The binder covers a mostly helical patch on the PduO protein, where alanines and valines form a low, nonpolar surface with charged side chains around it. It is a 76-residue minibinder that lays three β-strands across this patch. All the structures and binding effects described here come from computational prediction, and none has been measured at the bench.

Target sequence: MPQPVDTLTLEDARVLLAAAEAKAEVLGTPYNIAVVDSGGNLLLFARMDGAWLGSIDIAIHKAFTARAFDMPTDELAKMAQPGKPLFGIQDTNHDRIVVFGGGAPVKAGETVLGAIGASGGTVQQDIEVVEAALRAFEDA

Starting binder: DYVRLRDLVFDAEEVARLKFAVARAGPRLVFVIDRTNPEGDEETLVFVEPPDGSGNSPADRSVARLRELRAAVEAR

Folding the sequences together gives this model.
Amino acid sequence: MPQPVDTLTLEDARVLLAAAEAKAEVLGTPYNIAVVDSGGNLLLFARMDGAWLGSIDIAIHKAFTARAFDMPTDELAKMAQPGKPLFGIQDTNHDRIVVFGGGAPVKAGETVLGAIGASGGTVQQDIEVVEAALRAFEDA
Amino acid sequence: DYVRLRDLVFDAEEVARLKFAVARAGPRLVFVIDRTNPEGDEETLVFVEPPDGSGNSPADRSVARLRELRAAVEAR
Repeated sequence: MPQPVDTLTLEDARVLLAAAEAKAEVLGTPYNIAVVDSGGNLLLFARMDGAWLGSIDIAIHKAFTARAFDMPTDELAKMAQPGKPLFGIQDTNHDRIVVFGGGAPVKAGETVLGAIGASGGTVQQDIEVVEAALRAFEDA
Repeated sequence: DYVRLRDLVFDAEEVARLKFAVARAGPRLVFVIDRTNPEGDEETLVFVEPPDGSGNSPADRSVARLRELRAAVEAR
């Protein structure tokens, strides 16, 4: 018997995106922001005016990575450094694995519904953008 | 001389130090506010206000007042 899978709706993704954009505005840096559903498929994406071209792909794959491994990408990164057990993980999944911060799962309790990724500033700023989005989702 | 958002109150000095942005998610307003809290720690406040549809909800008025107080302090 198949089981239902909970996932983010487009309306959920709009809340996540709005908060990420607002945080990017507060930081003064334009961002690429991506939200994926429970299957890791792109649900919503925005490129703020002036955001780097190269960060389009990165934002999408931060979201994919966070869903694929159900953890923040900075957490995965700690295990993926030279000499760590998962070094080389970025050579899997057809180059879609990002091993630096700015991606995180979106959860309800222990259930992962999808993920969000953000790229445009320093890695720490990218993490803060994603965290603001998660707080908005929890408050909605 | 102050503005209220949810259960938070900001006086004019606090407003002068705030960095904030407001975005819409469909009919909802999303607030993101960076501030230094009373303990001296930096924090990000995030909340989502329900829709009003009028463009003149309590949240819309609080946004307008934040911007007004900010402008008044900066003009001094």

At the start, binder Ala21, Ala23 and Ala25 on strand 3 and Val30, Val32 and Asp34 on strand 4 lie along the target helix that includes Arg14 through Val26. On strand 5, binder Thr44, Val46 and Val48 meet the target stretch from Ala132 to Ala140. Each mutant is made from the best design so far, the working design, and compared with it. Residues belong to the binder unless marked as the target's.

If Phe10→Val is introduced, predicted binding weakens sharply. Phe10, on strand 2, has no lasting contact with the target, yet with valine the binder can no longer be placed reliably. The large ring may be needed to support the binder's own fold.

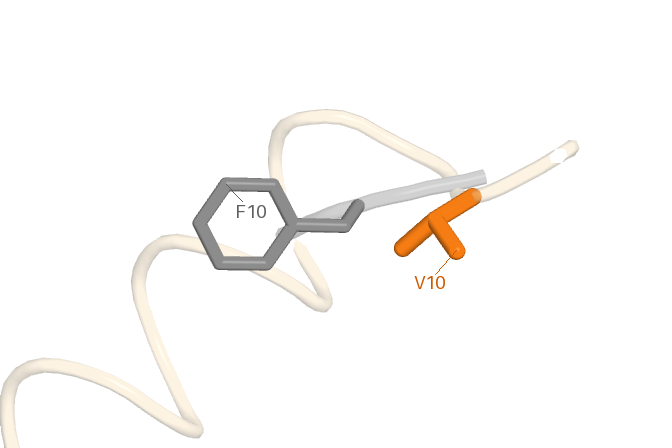
Phe10→Val laid onto the earlier pose, with the old side chain gray and the new one orange; target residues, blue in close-ups, are too distant to appear here. Only one of the repeated predictions is pictured each time, with dashes for its possible hydrogen bonds; some don't hold up in repeat predictions, and the text doesn't count them.

In the Phe47→Tyr mutant, modelled recognition of the target is about the same, so Phe47 stays. Either ring only grazes target Asp139 from strand 5, and the added hydroxyl appears to be tolerated without contributing anything.

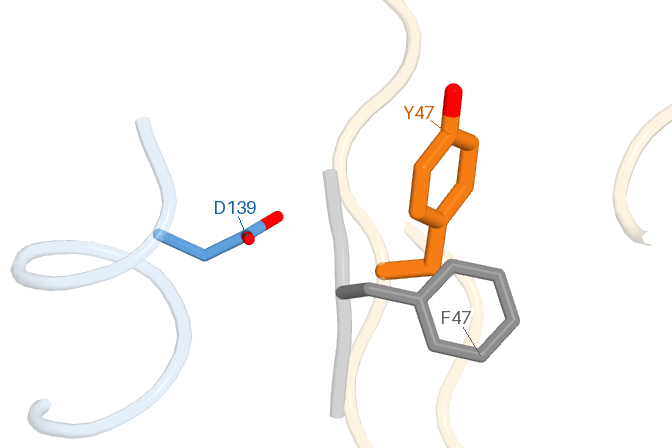
Phe47→Tyr beside target Asp139.

With Ala23→Arg, predicted recognition improves, and this mutant becomes the working design. Alanine reaches only target Ala18. Arginine keeps that contact, extends along target Glu21 and Ala22, and forms salt bridges with target Glu21 and Glu25. Its chemistry seems well matched to the spot, with a hydrocarbon stem to cover the alanines and a positive tip to meet the acidic edge.

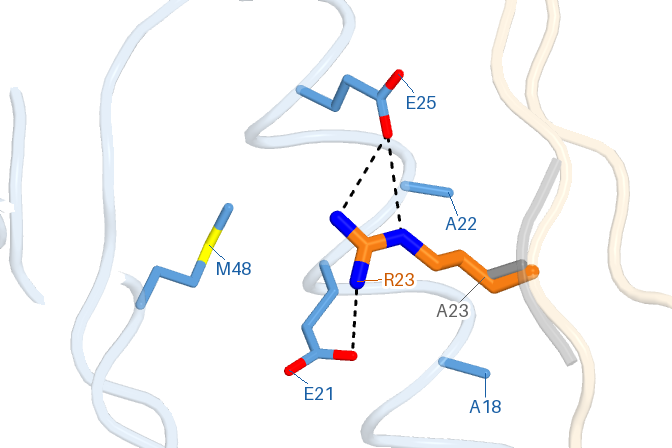
Ala23→Arg with target Ala18, Glu21, Ala22, Glu25 and Met48.

Put Phe47→Asp on the binder, and computed affinity falls far below that of the working design. The light touch on target Asp139 gives way to a complex with no dependable arrangement. Since tyrosine is tolerated, the ring probably matters for packing within the binder, and a carboxylate near target Asp139 could add repulsion.

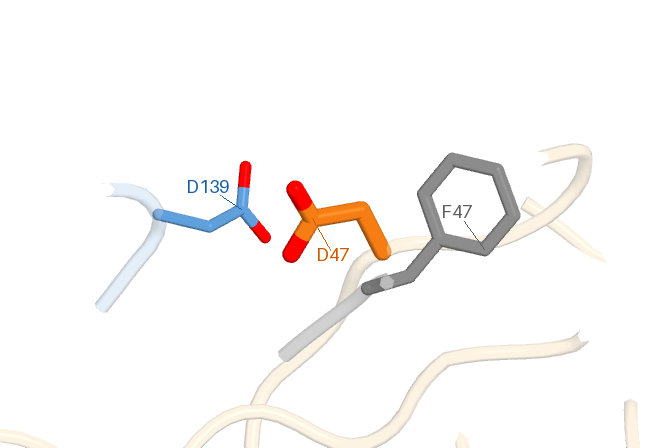
Phe47→Asp laid onto the earlier pose, near target Asp139.

Modelling suggests that with Ala21→Arg, Arg23→Tyr and Val48→His together, the binder loses much of its affinity. In the working design, Ala21 fits against target Ala22 and Glu25, Arg23 holds its salt bridges, and Val48 rests on target Ala136 and Ala140 with a backbone hydrogen bond to target Asp139. The mutant has no convincing binding position. Crowding and lost charge pairing are both plausible, but no single change can be blamed.

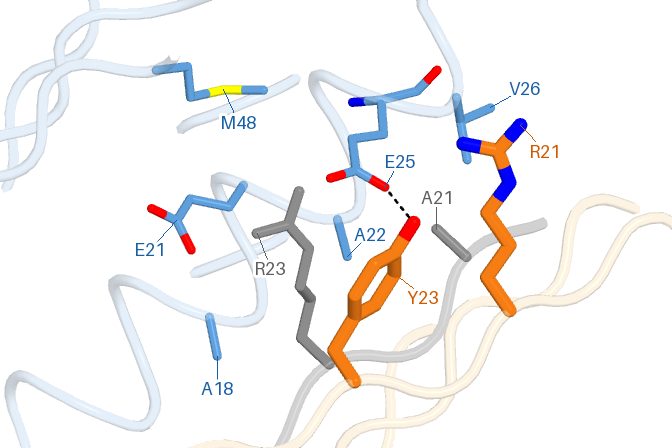
Arg23→Tyr and Ala21→Arg with target Ala18, Glu21, Ala22, Glu25 and Val26.

The Val30→Tyr mutant, set against the working design, is predicted to be a far weaker binder. Valine sits on target Ala18 and Ala19, whereas tyrosine lies against target Val15 and Ala136. Meanwhile Ala25 loses target Arg14, and Val48 loses target Ala140. The ring is probably too large for this central site and disturbs the fit of the neighbouring strands.

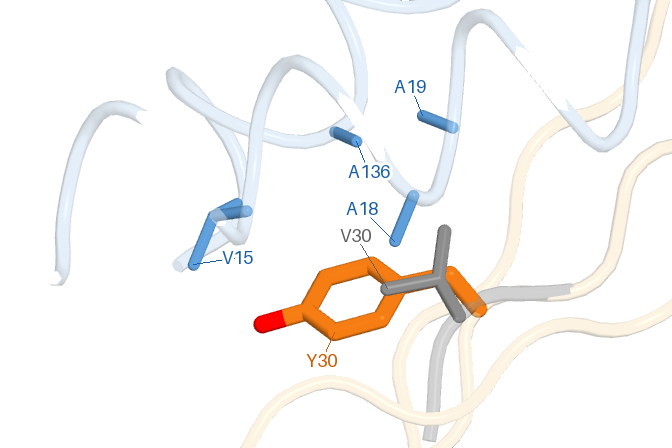
Val30→Tyr among target Val15, Ala18, Ala19 and Ala136.

If Phe20→Pro goes into strand 3, binding is expected to weaken. The phenylalanine only brushes target Val26, and proline makes no persistent contact. Proline lacks the backbone NH used in strand pairing, and removing the ring may also cost internal packing.

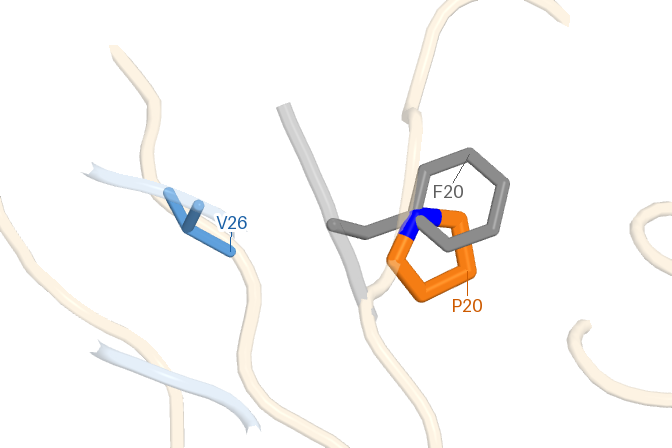
Phe20→Pro near target Val26.

In the mutant combining Phe20→Met, Arg24→Met and Arg28→Trp, predicted recognition is poorer. The methionines keep the marginal contacts of the residues they replace, with target Val26 and Ala18 respectively. Arg28, paired with target Glu11 at the start, only skims target Val15 in the working design. Tryptophan hydrogen-bonds to target Glu11 and packs against target Val15 and Ala140. Elsewhere, Arg23 adds packing on target Glu25, and Arg6 loses its salt bridge to target Asp139. The new contacts evidently do not make up for whatever the combination costs.

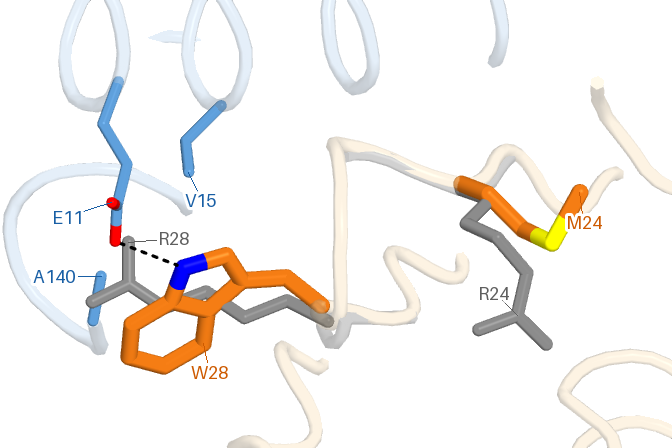
Arg28→Trp and Arg24→Met with target Glu11, Val15 and Ala140.

With Phe20→His, computed recognition is far poorer than in the working design. A glancing contact with target Val26 is all that phenylalanine offers directly, yet the mutant cannot be docked with confidence. Side chains alternate faces along a strand, and Ala21 faces the target, so Phe20 may serve the binder's core, where a more polar ring would fit badly.

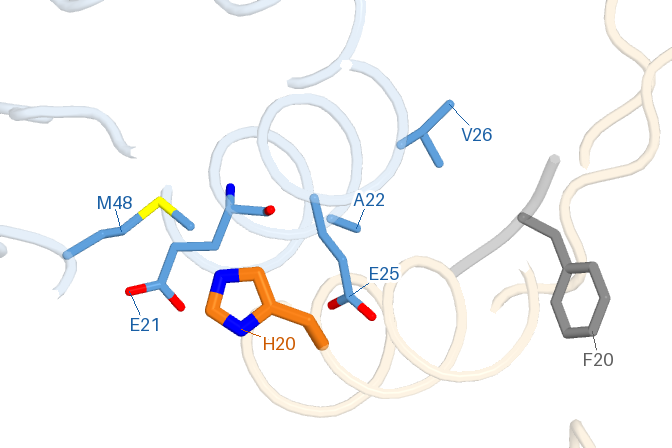
Phe20→His laid onto the earlier pose, with target Glu21, Ala22, Glu25, Val26 and Met48.

Make the Val46→Asp change, and predicted affinity drops steeply. Valine nestles against target Ala132, Arg135 and Ala136, while aspartate leaves no trustworthy complex. Stripping water from a carboxylate to bury it against alanines probably costs more than the nearby arginine can repay.

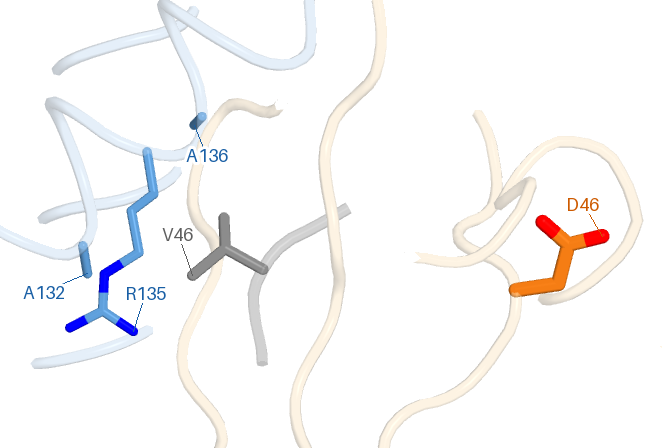
Val46→Asp laid onto the earlier pose, with target Ala132, Arg135 and Ala136.

Upon Arg23→Ile, Ala25→Glu and Val32→Leu, modelling suggests that the binder loses affinity. Isoleucine keeps the packing on target Ala18, Glu21 and Ala22 but cannot form the salt bridges. Glu25 stays against target Arg14 and gives up target Val15, while Leu32 adds target Val26 to valine's contacts with target Ala22 and Lys23. Lys19 also settles onto target Val26, and Thr44 loses its backbone hydrogen bond to target Arg135. Any of these losses could contribute.

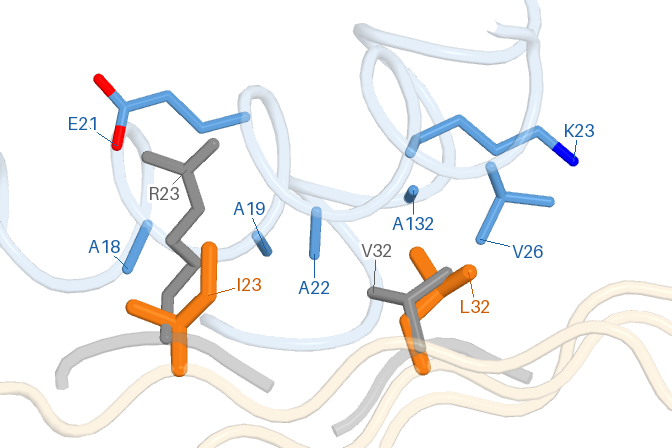
Arg23→Ile and Val32→Leu with target residues including Ala18, Glu21, Ala22, Lys23 and Val26.

The Pro51→Ser mutant is a stronger predicted binder than the working design, and Ser51 is carried forward alongside Arg23. Neither residue at this loop position keeps contact with the target, and the salt bridge from Arg6 to target Asp139 disappears. The contacts do not explain the gain, though serine might let the loop relax.

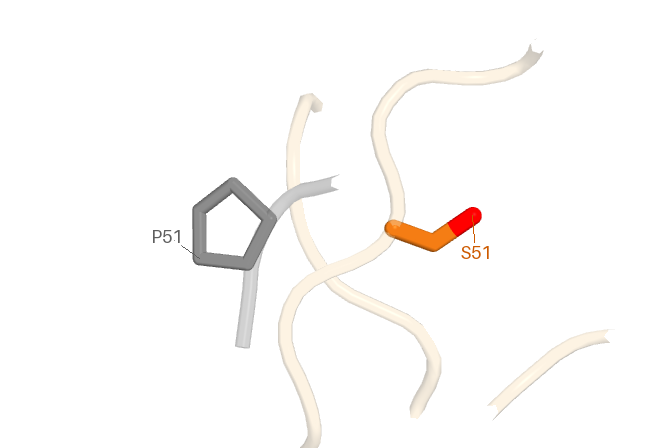
Pro51→Ser with the old binder laid onto the new pose and no target residue close enough to draw.

If Arg24→Gln is introduced, predicted binding stays about the same, and the change is not kept. A faint contact with target Ala18 goes, and Arg4 picks up a salt bridge to target Asp139. Position 24 seems to contribute little to the interface.

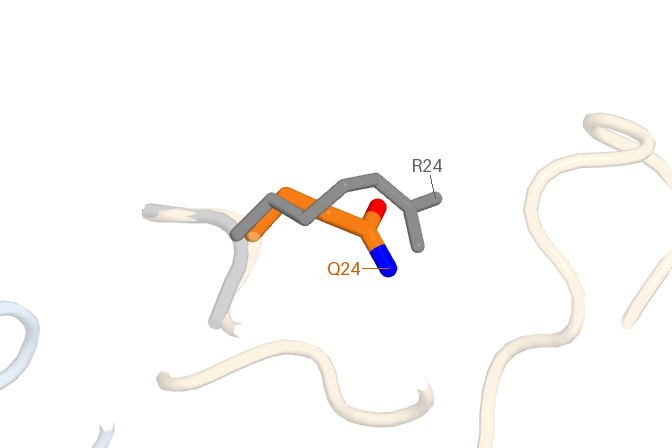
Arg24→Gln, with no target residue near enough to show.

In the mutant carrying Lys19→Glu, Arg23→Val and Arg24→Met, modelled recognition is essentially intact, and the working design stays as it is. Positions 19 and 24 still just graze target Val26 and Ala18. Valine covers target Ala18, Glu21 and Ala22 without arginine's salt bridges, and Arg6 pairs with target Asp139 again. Packing may therefore supply much of the benefit at position 23, or the other changes may compensate.

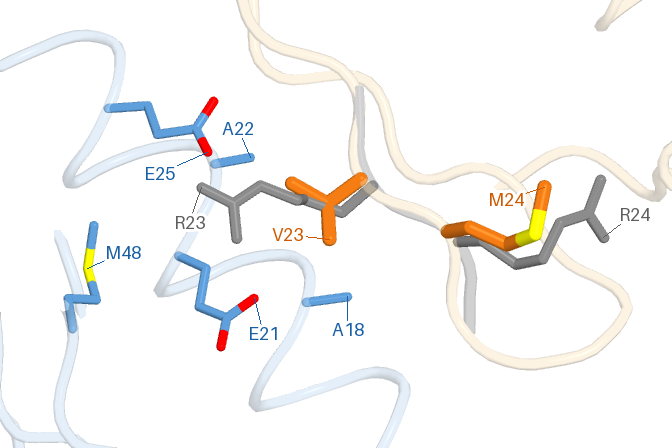
Arg23→Val and Arg24→Met with target Ala18, Glu21, Ala22, Glu25 and Met48.

With Arg23→Val, Asp41→Arg and Glu74→Arg, predicted recognition is much poorer. Valine again keeps the packing and drops the salt bridges. Position 41 on strand 5 and position 74 on helix 2 have no regular target contact before or after. Because valine is tolerated in the previous combination, the charge reversals are suspects, but the contacts do not account for a loss this large.

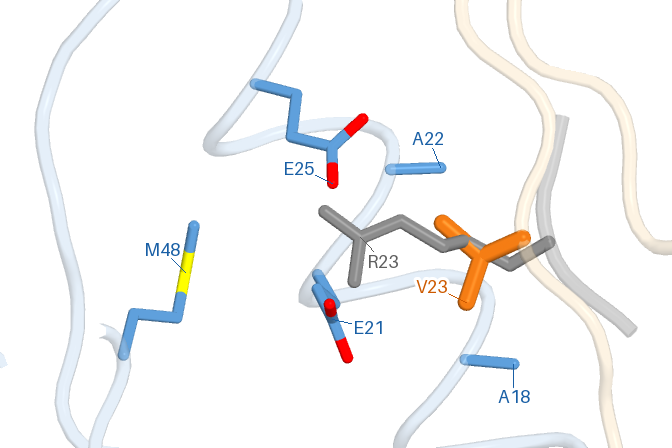
Arg23→Val with target Ala18, Glu21, Ala22, Glu25 and Met48.

Put Val30→Met on the binder, and computed affinity decreases. Methionine retains target Ala18 and Ala19 and also reaches target Val15. The loss is milder than with tyrosine, which fits a tight site where a flexible chain can partly adapt but compact, strand-favouring valine sits best.

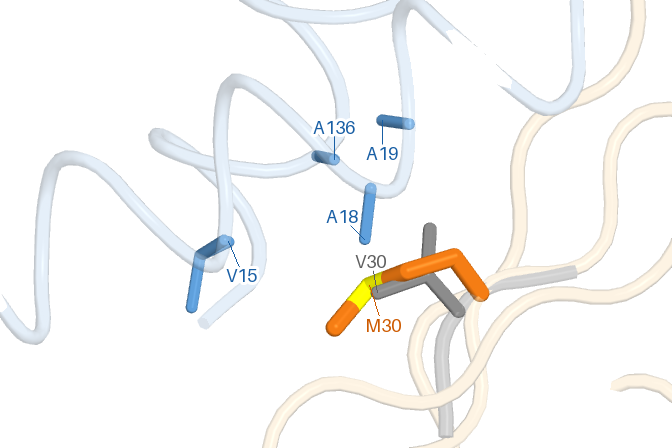
Val30→Met among target Val15, Ala18, Ala19 and Ala136.

Modelling suggests that with Leu8→Val, Phe31→Ile and Val73→Ala, the binder gains a great deal of affinity, and all three enter the working design. These positions, on strand 2, strand 4 and helix 2, make no sustained target contact in either form. Arg6 regains its salt bridge to target Asp139, but that pairing has come and gone without tracking the outcomes. Better internal packing is a possible explanation, since all three side chains shrink and the two on strands become β-branched. Their separate contributions are unknown.

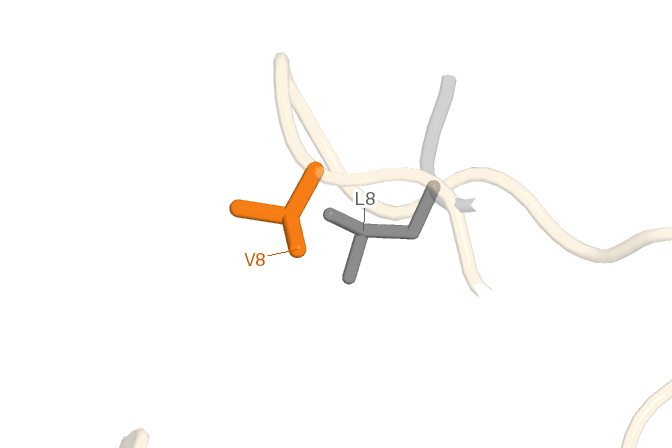
Leu8→Val, with no target residue within drawing range.

The mutant with Lys19→Tyr, Ala25→Phe and Asp34→Gln, set against the working design, is a much weaker binder by prediction. Lys19 now packs against target Val26, which tyrosine hardly reaches. Phe25 adds target Glu11 to alanine's contacts with target Arg14 and Val15. Gln34 stays on target Val26 but trades the salt bridge with target Lys23 for a hydrogen bond. Thr44 gains packing on that lysine, and Val48 loses packing on target Asp139. The lost charge pair and the bulk at position 25 are both reasonable suspects.

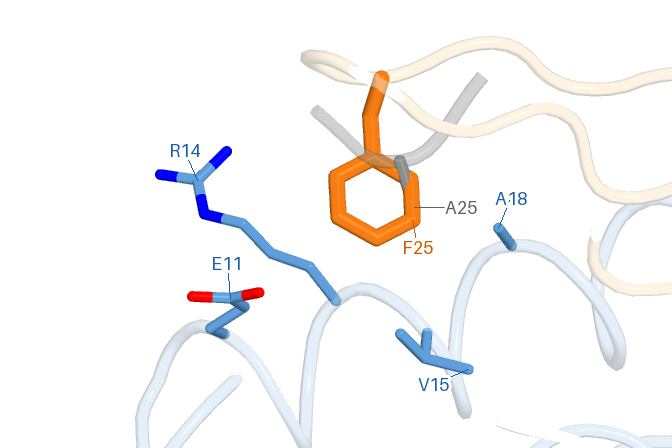
Ala25→Phe with target Glu11, Arg14, Val15 and Ala18.

If Arg23→Ala, Leu29→Arg and Glu39→Asp are introduced, binding is predicted to weaken. Position 23 shrinks back to touching only target Ala18, losing its wider packing and its salt bridges. Positions 29, on strand 4, and 39, in a loop, stay off the target. The result agrees with the earlier single change at position 23, although the other two may contribute.

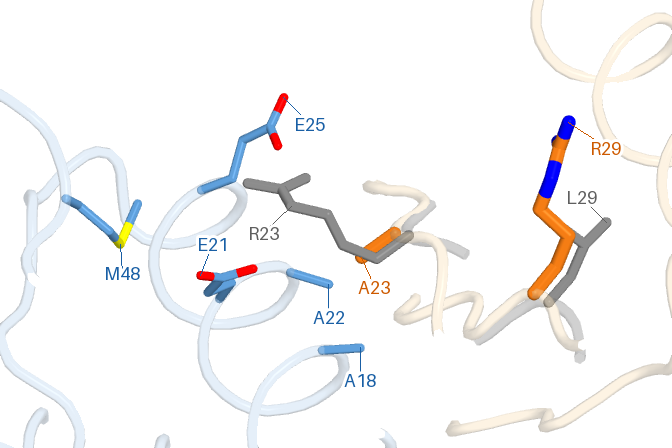
Arg23→Ala and Leu29→Arg with target Ala18, Glu21, Ala22, Glu25 and Met48.

The best design overall carries Leu8→Val, Ala23→Arg, Phe31→Ile, Pro51→Ser and Val73→Ala. It is predicted to bind far better than the start, and its interface is modelled with confidence.

Final binder: DYVRLRDVVFDAEEVARLKFAVRRAGPRLVIVIDRTNPEGDEETLVFVEPSDGSGNSPADRSVARLRELRAAAEAR

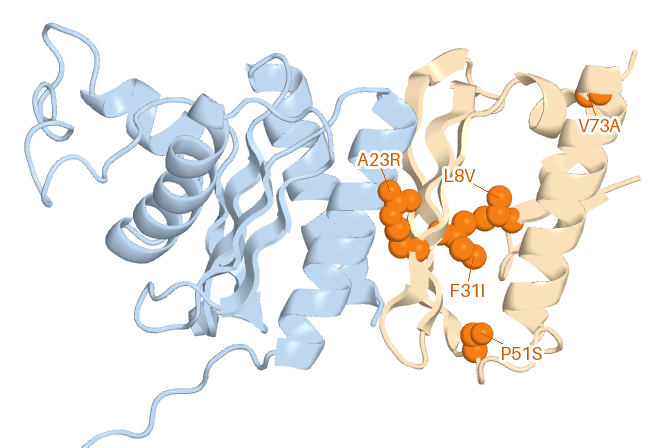
The whole final complex, with the target pale blue, the binder pale orange and the side chains that differ from the start as orange spheres.

Against this target, the predictions favour a sheet with compact nonpolar side chains at its centre: Val30 on target Ala18 and Ala19, Val32 on target Ala22 and Lys23, and Val46 and Val48 around target Ala136. Ala21 and Ala25 stay small in the best design, though larger residues there appear only in combined mutants. Position 23 does well with enough side chain to reach target Glu21 and Ala22, and arginine, which also pairs with target Glu21 and Glu25, has the clearest support. Around the centre, Lys19 rests on target Val26, Asp34 and Thr44 engage target Lys23, and Thr44 and Val48 make backbone hydrogen bonds to target Arg135 and Asp139.

The predictions disfavour extra bulk at position 30, aspartate at 46 or 47, and the replacements tried for Phe10 and Phe20. They also reward attention to the rest of the binder, since the largest computed gain comes from residues that make no steady contact with the target.